# Mutating a nanobody against UPF0250 protein CMQ78_02195

Target, UPF0250 protein CMQ78_02195 from Gammaproteobacteria (possibly a single domain): MSNESQLEKPTIEFPCENYHISVVADMHDGFVKILEEIVGKHCKGFGADALRVTASKNGKYQSFRFLITAESEEQLKKLHEDLKATGRVHMVL

Starting nanobody, numbered sequentially along the chain: QLQLVESGGGLVQAGGSMRLSCAASRNISGLTTGWHRQAPGKQRELVAKIFYDFADYADSVKGRFTISRDNTKNTVYLQMNSLKVEDTAVYYCAADNERKDVSYWGQGTQVTVSS

Predicted structure:
């Protein structure tokens, strides 16, 4: 989701079911639990079964891909802020 | 200080292919890198970004564009296939560290797709 400075960018209609999120973070055994807690705080009904987890070829990083129902722009912003605040996240899409 | 220089833009017919390159002045392996584009009168939008093995794309280009990175050459690539007139834009290379709120931008390269 890019920054808006002109009115061409489409807005998301909420609620948006099956909203894709990808999080790339440091490889860390406990991070999946941290991620579940953060996502569960903002997204009702979220469970770890919905996560696709892959490791980078060098083993230093891992990607978490999952779906949520996005309820609002504020929810997505706060989710992003909480993920960034872990200090372990390199990329969120 | 990081400098990014784009190359490879130009004129191409719809349905054609084009590859953009972005040369970085130093090691980019710890950074998220990617491509944005800005069409006339529109907001700059993300096209693709990559961190190590992990790449992602805007919905409008999925299946047509591929981002890749050669860390030994400090270079990021965007392979654009099946180009459409709406892909016409200035394409910008970007590098950032989301954990430290630092971003670097290239000057951009024009891509024009004619019908």
């Amino acid at each position: 989701m890019s920054n808006e400075s002109q009115l061409e960018k489409p807005t998301i209609e909420f609620p948006c079911e099956n909203y894709h999120i990808s999080v790339v973070a440091d490889m860390h055994d406990g991070f999946v639990k941290i991620l579940e807690e953060i996502v569960g705080k903002h997204c009702k009904g979220f469970g770890a079964d919905a996560l696709r987890v892959t490791a980078s070829k060098n083993g230093k990083y891992q990607s978490f891909r999952f779906l949520i129902t996005a309820e609002s722009e504020e929810q997505l912003k706060k989710l992003h802020e909480d993920l960034k605040a872990t200090g372990r996240v390199h990329m969120v899409l | 200080q990081l400098q990014l220089v784009e190359s490879g833009g130009g004129l191409v017919q719809a349905g054609g292919s084009m590859r953009l390159s972005c040369a970085a002045s130093r090691n980019i392996s710890g950074l998220t890198t990617g491509w944005h584009r800005q069409a006339p009168g529109k907001q700059r939008e993300l096209v693709a970004k990559i961190f190590y093995d992990f790449a992602d794309y805007a919905d409008s280009v999925k299946g047509r564009f591929t981002i890749s990175r050669d860390n030994t050459k400090n270079t990021v690539y965007l392979q654009m296939n099946s180009l459409k007139v709406e892909d016409t834009a200035v394409y910008y290379c970007a590098a950032d560290n989301e954990r430290k709120d630092v971003s670097y931008w290239g000057q951009g390269t024009q891509v024009t797709v004619s019908s």

All structures and outcomes here were computed, and none was measured.

(1) The first design combined Asp53Gly in CDR2 with Glu98Tyr in CDR3. Asp53 had rested against target Ser56 and Lys57 and hydrogen-bonded to the Lys57 backbone, while the backbone of Glu98 had bonded to target Lys84. Predicted binding was weaker, and the starting nanobody remained the template for further mutation. The variant could not be placed reliably on the target. Loss of the aspartate's contacts was a plausible cause, although the two mutations were not separated.

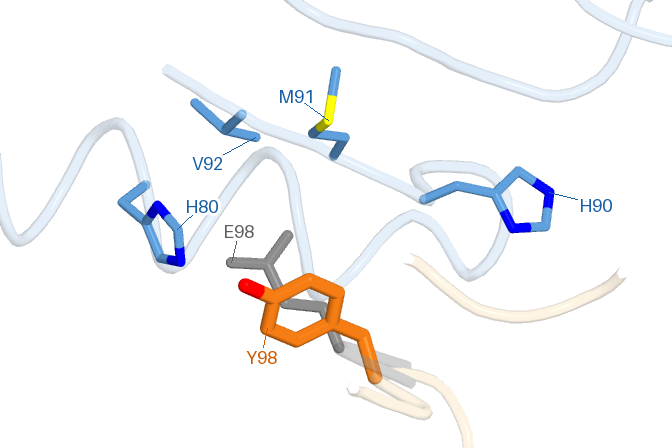
Glu98Tyr overlaid on the earlier pose, with the old side chain in gray, the new one in orange, and target His80, His90, Met91 and Val92 in blue. Throughout, dashed lines are the polar contacts of just the one model drawn; the description keeps to bonds found in a majority of the models.

(2) Ala55Val enlarged a CDR2 residue that had only grazed target Arg65. The design underperformed in silico and was dropped. No dependable binding geometry emerged, and so light a contact did not explain the result, though a β-branched side chain may have suited the loop poorly.

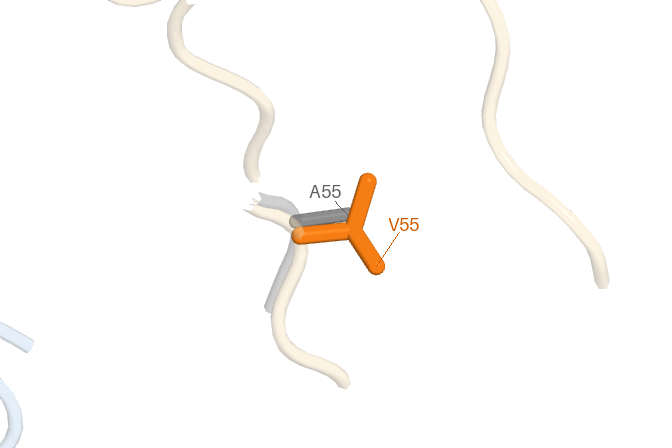
Ala55Val, with no target residue near enough to be drawn.

(3) Tyr52Asp replaced a CDR2 ring that had lain against target Asn58 and Tyr61. Predicted affinity rose, and this design became the template. Asp52 kept the Tyr61 contact and hydrogen-bonded to Asn58, while in CDR3 Glu98 came against target His90 and Arg99 against target Gly87. A short, acidic side chain probably suited the polar target loop carrying Lys57 and Asn58 better than a bulky ring did.

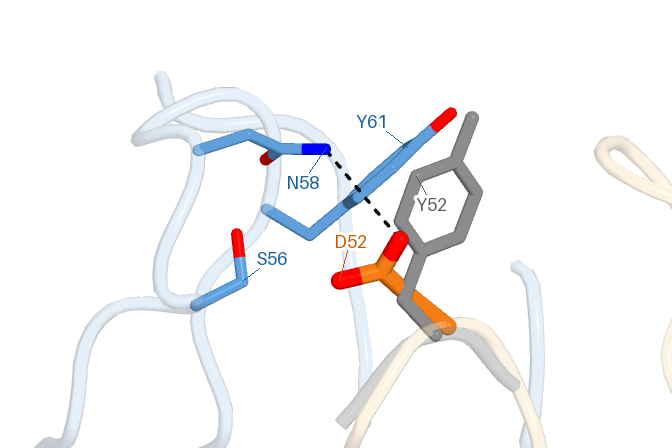
Tyr52Asp beside target Ser56, Asn58 and Tyr61.

(4) Phe54His altered a CDR2 residue that had nestled among target Val24, Thr54, Ala55, Ser56, Tyr61, Gln62 and Ser63. The design was predicted to bind far worse than the template and was set aside. Its position on the target was uncertain. The polar imidazole was probably a poor partner for Val24 and the Tyr61 ring, since burying its nitrogens without hydrogen bonds is costly.

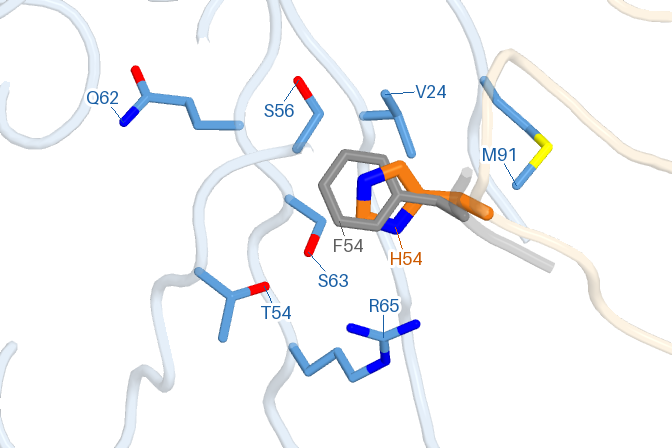
Phe54His with target residues including Val24, Ser56, Gln62 and Ser63.

(5) Asp96Asn removed the charge from a CDR3 residue that had made no persistent contact with the target. Predicted binding was essentially unchanged, so the template kept Asp96. Asn96 did not engage the target either, and a contact between binder Phe54 and target Ala55 disappeared. Neither that contact nor the charge seemed to matter much.

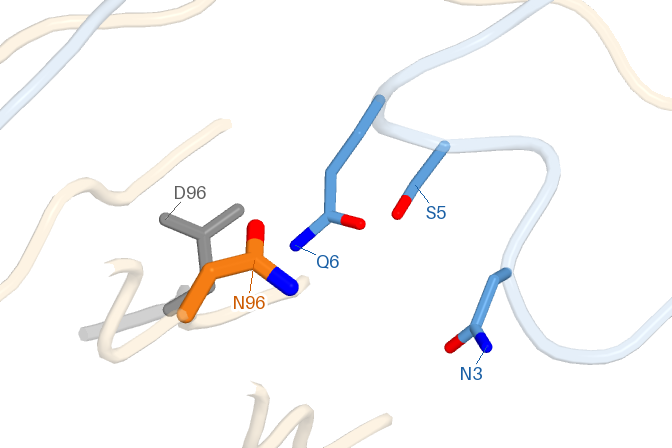
Asp96Asn with target Asn3, Ser5 and Gln6.

(6) Phe54Leu exchanged the CDR2 ring that had touched target Val24, Thr54 to Ser56, and Tyr61 to Ser63. This design was expected to be a much stronger binder and became the template. Leu54 gave up target Thr54 and Ala55 but held the rest of the patch. Next to it, the backbone of binder Ala55 gained a hydrogen bond to target Arg65, and binder Asp56 settled against target Ser22 and Arg65. Binder Arg99 no longer leaned on target Gly87. Taken with the histidine result, this suggested that the site favored a nonpolar side chain, and that a smaller one let the neighboring CDR2 residues approach the target's strands.

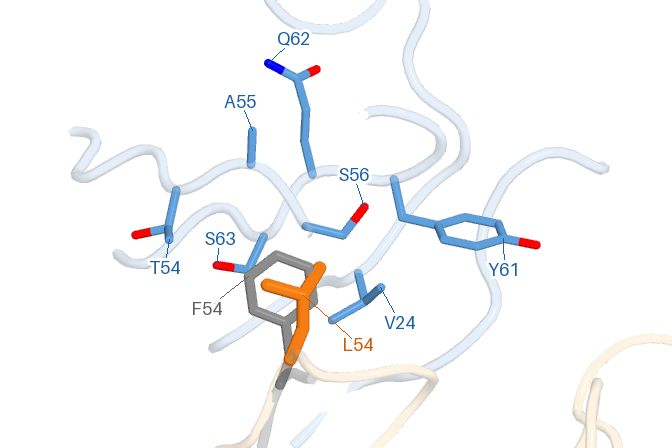
Phe54Leu among target residues including Val24, Ser56, Tyr61, Gln62 and Ser63.

(7) Phe51Gln and Tyr57Phe were made together in CDR2. Phe51 had contacted target Val24, Tyr61, His90 and Met91, whereas Tyr57 had just brushed target Leu93. Predicted affinity fell sharply, and neither mutation was kept. The prediction gave no trustworthy arrangement of the two chains. Putting a polar amide into a largely hydrophobic cluster seemed the likelier cause, but a cost from removing the Tyr57 hydroxyl could not be excluded.

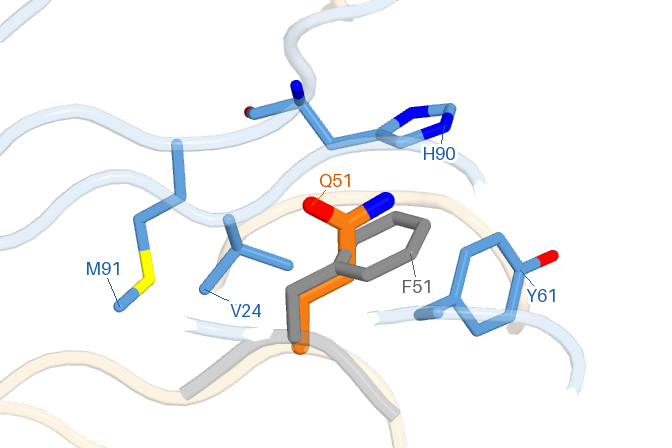
Phe51Gln superimposed on the earlier pose, with target Val24, Tyr61, His90 and Met91.

(8) Asp53Glu lengthened the CDR2 side chain that had sat against target Ser56 and Lys57 and bonded to the Lys57 backbone. Predicted binding was much weaker, and the template stayed as it was. The complex was too uncertain for new contacts to be read. Because the charge was preserved, the result pointed to a need for aspartate's particular length and shape.

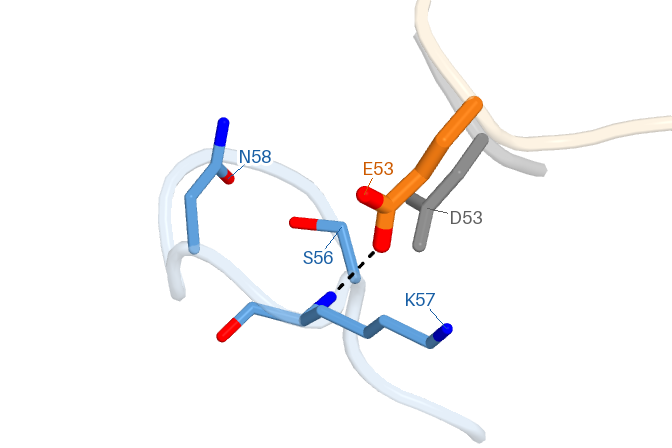
Asp53Glu next to target Ser56, Lys57 and Asn58.

(9) Ser29Asp in CDR1 was paired with Arg99Lys in CDR3. Ser29 had no regular partner on the target, while Arg99 had formed a salt bridge with target Asp26 and a hydrogen bond to the backbone of target Gly87. The design performed about as well as the template in silico and was not adopted. Neither Asp29 nor Lys99 held a lasting contact. The arginine's bonds may have been worth little, as is common for polar pairs near solvent, or the two mutations may have offset each other.

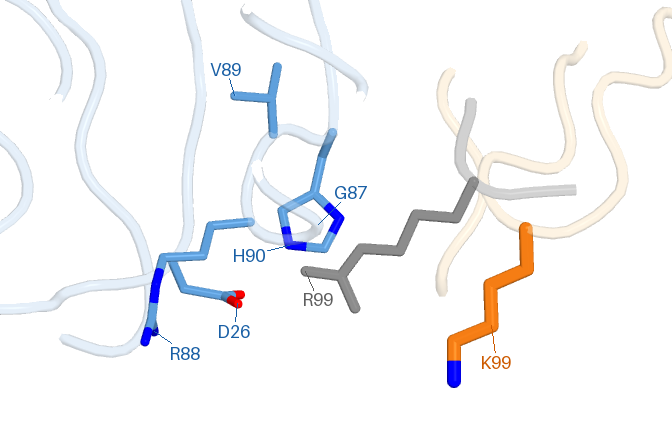
Arg99Lys with target Asp26 and Gly87 to His90.

(10) Thr33Met in CDR1 was combined with Arg99Lys. Thr33 had not consistently touched the target, and Arg99 had the same bonds to target Asp26 and Gly87. This pair outperformed the template in silico, and both mutations were carried forward. Met33 found no stable target partner and Lys99 only skimmed Gly87, so the contacts did not explain the gain. Since design 9 also contained Lys99, the difference between the two lay in CDR1. Met33 may have improved the nanobody's own packing, or Asp29 may have masked a benefit of the lysine.

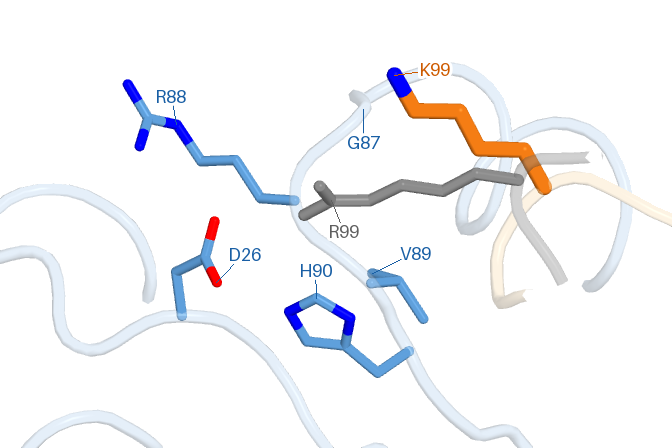
Arg99Lys near target Asp26, Gly87, Arg88, Val89 and His90.

(11) Lys49Met and Asp56Met replaced two charged CDR2 residues. Lys49 had lain along target Met91 and Leu93 and hydrogen-bonded to the backbone of target Val92. Asp56 had touched target Ser22, Arg65 and Leu93, with a hydrogen bond to the serine and a salt bridge to the arginine. The design was expected to be a far weaker binder and was discarded. No credible bound structure was obtained. Methionine could offer nonpolar contact but could not replace those polar bonds, which probably mattered at one or both positions.

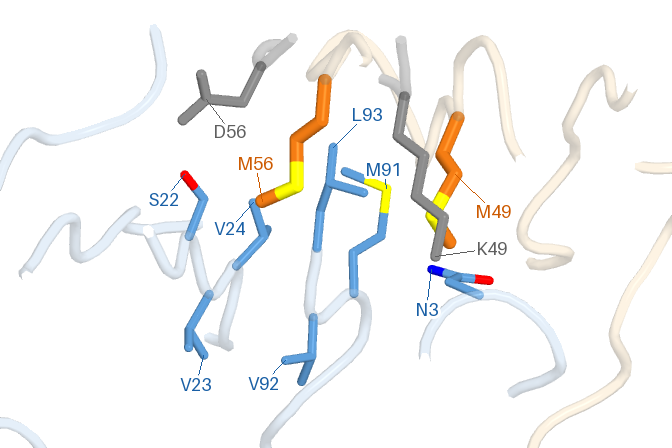
Asp56Met and Lys49Met with target residues including Ser22, Met91, Val92 and Leu93.

(12) Gly30Asp in CDR1 accompanied Glu98Leu in CDR3. Gly30 had made no sustained target contact, and Glu98 had rested on target His90. The design was predicted to bind better and became the template. Asp30 did not engage the target, but Leu98 reached target Lys84 and Val89 as well as His90. The framework also gained contacts with the target's N-terminal loop: binder Gly41 formed a backbone-to-backbone hydrogen bond with Glu8, binder Lys42 touched Glu8, and binder Gln43 touched Leu7. Leucine plausibly suited the valine and the aliphatic stem of Lys84, although its effect was not isolated from that of Asp30.

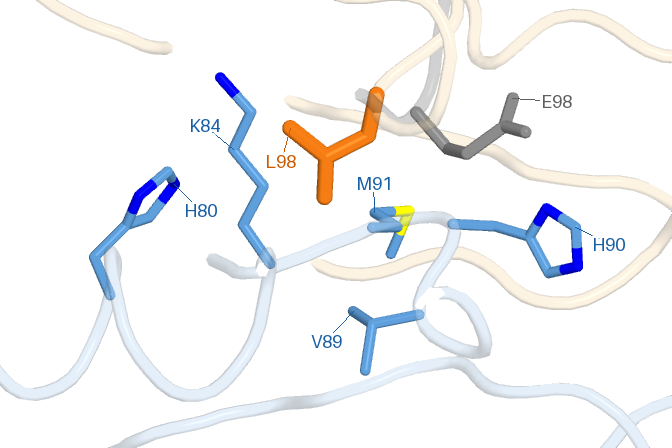
Glu98Leu with target His80, Lys84, Val89, His90 and Met91.

(13) Asp56Asn and Tyr57Phe changed adjacent CDR2 residues. Asp56 had hydrogen-bonded to target Ser22, touched target Leu93 and formed a salt bridge with target Arg65, while Tyr57 had made only glancing contact with Leu93. Predicted affinity fell steeply, leaving the template unchanged. Asn56 retained the Ser22 bond and the Leu93 contact but lacked the salt bridge, and Phe57 still grazed Leu93. The framework contacts gained in design 12 were lost. The missing charge was a likely cause and agreed with design 11. However, Tyr57Phe had also been present in design 7, and neither mutation was tested alone.

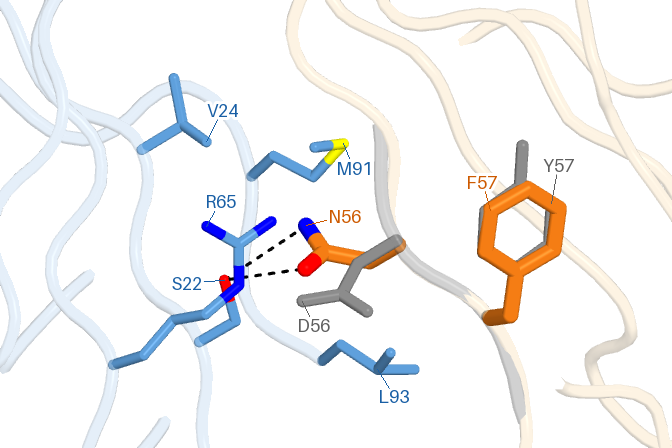
Asp56Asn and Tyr57Phe with target Ser22, Val24, Arg65, Met91 and Leu93.

(14) Phe51Leu replaced the CDR2 ring that had spanned target Val24, Tyr61, His90 and Met91. The design underperformed by a wide margin in silico, and Phe51 was retained. Leu51 touched Tyr61 and His90 but no longer reached Val24 or Met91. Binder Asp52 gained contact with target Ser56 and hydrogen bonds to the backbones of target Lys57 and Asn58, while the framework contacts from design 12 vanished. The added polar bonds apparently could not make up for the lost packing. In contrast to position 54, this site seemed to need the full reach of the ring.

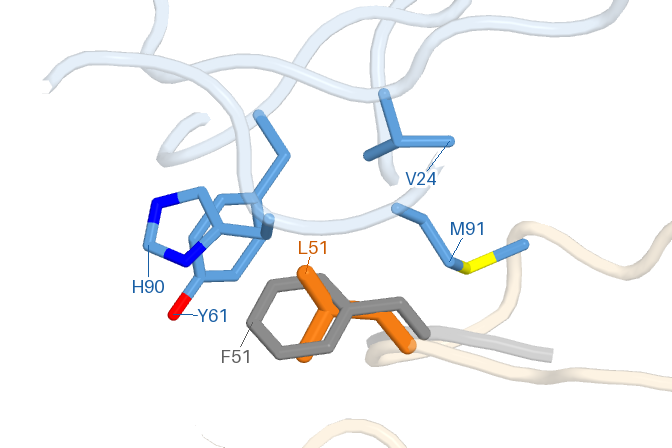
Phe51Leu among target Val24, Tyr61, His90 and Met91.

(15) Asp53Glu was made on the current template, in which Asp53 still lay against target Ser56 and Lys57 and bonded to the Lys57 backbone. The design was predicted to bind much worse and was not kept. Glu53 reproduced the aspartate's contacts. In the framework, Gln43 gained contact with target Pro10 and Lys42 lost contact with target Glu8. These small shifts did not account for so large a drop, though the longer side chain may have made the same bond only under strain.

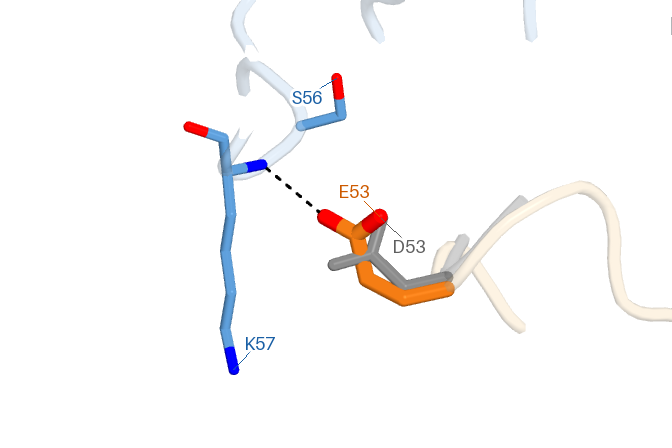
Asp53Glu beside target Ser56 and Lys57.

(16) Asp53Gly, this time alone, removed the CDR2 side chain that had engaged target Ser56 and Lys57. Predicted binding was far weaker, so the template again kept Asp53. Gly53 had no lasting hold on the target. Binder Asp52 gained a hydrogen bond to target Asn58, but framework Gly41, Lys42 and Gln43 lost interactions with target Glu8. Together with the glutamate designs, this suggested that aspartate fitted the target loop closely and may also have steadied CDR2. It also meant that design 1 was weak evidence against Tyr98.

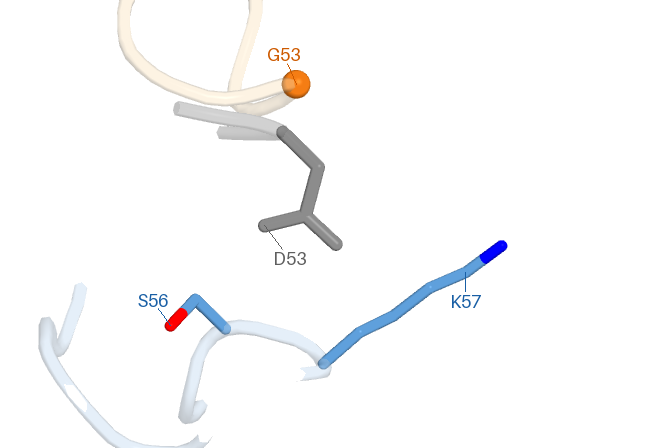
Asp53Gly beside target Ser56 and Lys57.

(17) Leu98Met changed the CDR3 residue that had rested against target Lys84, Val89 and His90. Predicted affinity stayed about level, and Leu98 remained in the template. Met98 kept those partners and added target His80 and Val92, while binder Asp56 gained packing against target Arg65. The site appeared to accept either aliphatic side chain, with methionine's wider reach perhaps offset by the cost of ordering a more flexible chain.

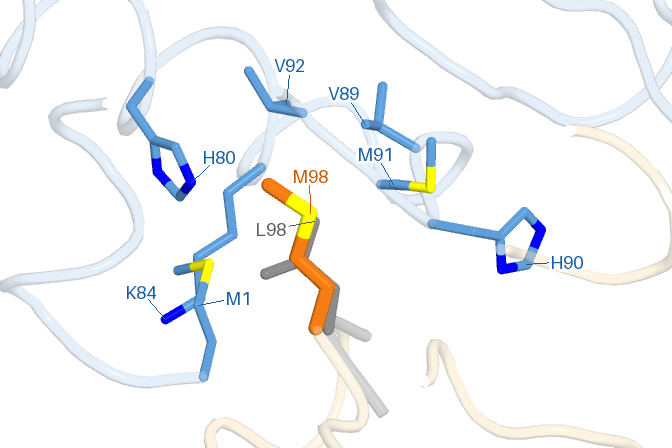
Leu98Met with target residues including His80, Lys84, Val89, His90 and Val92.

(18) Asp52Arg reversed the charge of a CDR2 residue whose only consistent partner in this template was target Tyr61. The design was expected to be a much weaker binder and was rejected. Its placement on the target could not be resolved. A long cation may have crowded the loop or been repelled by nearby target Lys57, in keeping with the earlier preference for aspartate over tyrosine.

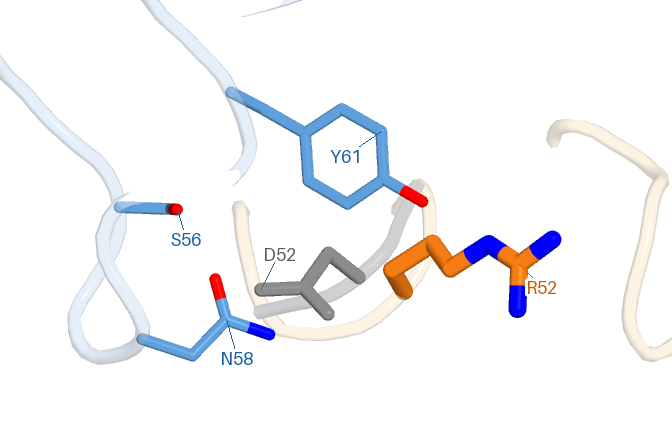
Asp52Arg with target Ser56, Asn58 and Tyr61.

The best design overall was design 12, which carried Gly30Asp, Thr33Met, Tyr52Asp, Phe54Leu, Glu98Leu and Arg99Lys. It was predicted to bind far better than the starting nanobody, and its interface was modelled with confidence.

Final sequence: QLQLVESGGGLVQAGGSMRLSCAASRNISDLTMGWHRQAPGKQRELVAKIFDDLADYADSVKGRFTISRDNTKNTVYLQMNSLKVEDTAVYYCAADNLKKDVSYWGQGTQVTVSS

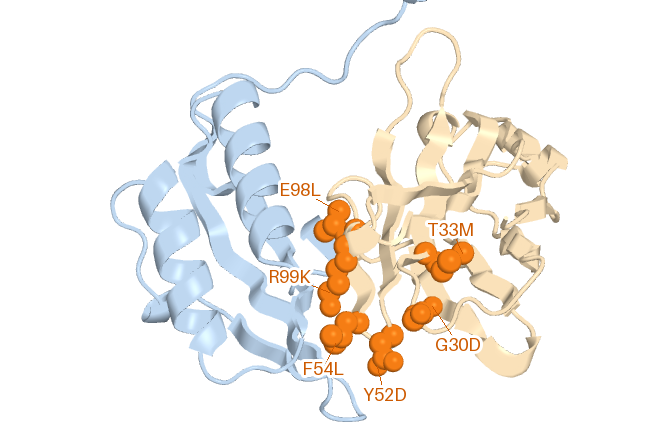
The whole final complex, with the target in pale blue, the binder in pale orange, and the side chains that differ from the start as orange spheres.

The predictions favored a binder whose interface was carried mainly by CDR2. At its hydrophobic center, they preferred an aromatic Phe51 across target Val24, Tyr61, His90 and Met91, and a smaller, nonpolar Leu54 against target Val24, Ser56 and Tyr61 to Ser63. Short acidic side chains were favored at binder positions 52 and 53, beside the target's Ser56 to Asn58 loop. Binder Asp56, paired with target Ser22 and Arg65, and binder Lys49, bonded to the backbone of target Val92, also appeared worth keeping, although that evidence came only from double mutations.

Outside CDR2, the favored designs had leucine or methionine at position 98, against target Lys84, Val89 and His90. In the final model, binder Lys99 and Asp101 formed salt bridges with target Asp26 and Lys84 respectively, but the lysine's contacts varied between designs and seemed secondary. Binder Thr32 bonded to the backbone of target His90, Leu46 touched target Leu93, and Gly41 to Gln43 ran along the target's Leu7 to Lys9 loop, though none of these binder residues was mutated.

The predictions argued against shrinking binder Phe51, placing arginine at 52, lengthening or removing the Asp53 side chain, and putting histidine at 54 or valine at 55. Less directly, they argued against removing the charges at 49 and 56.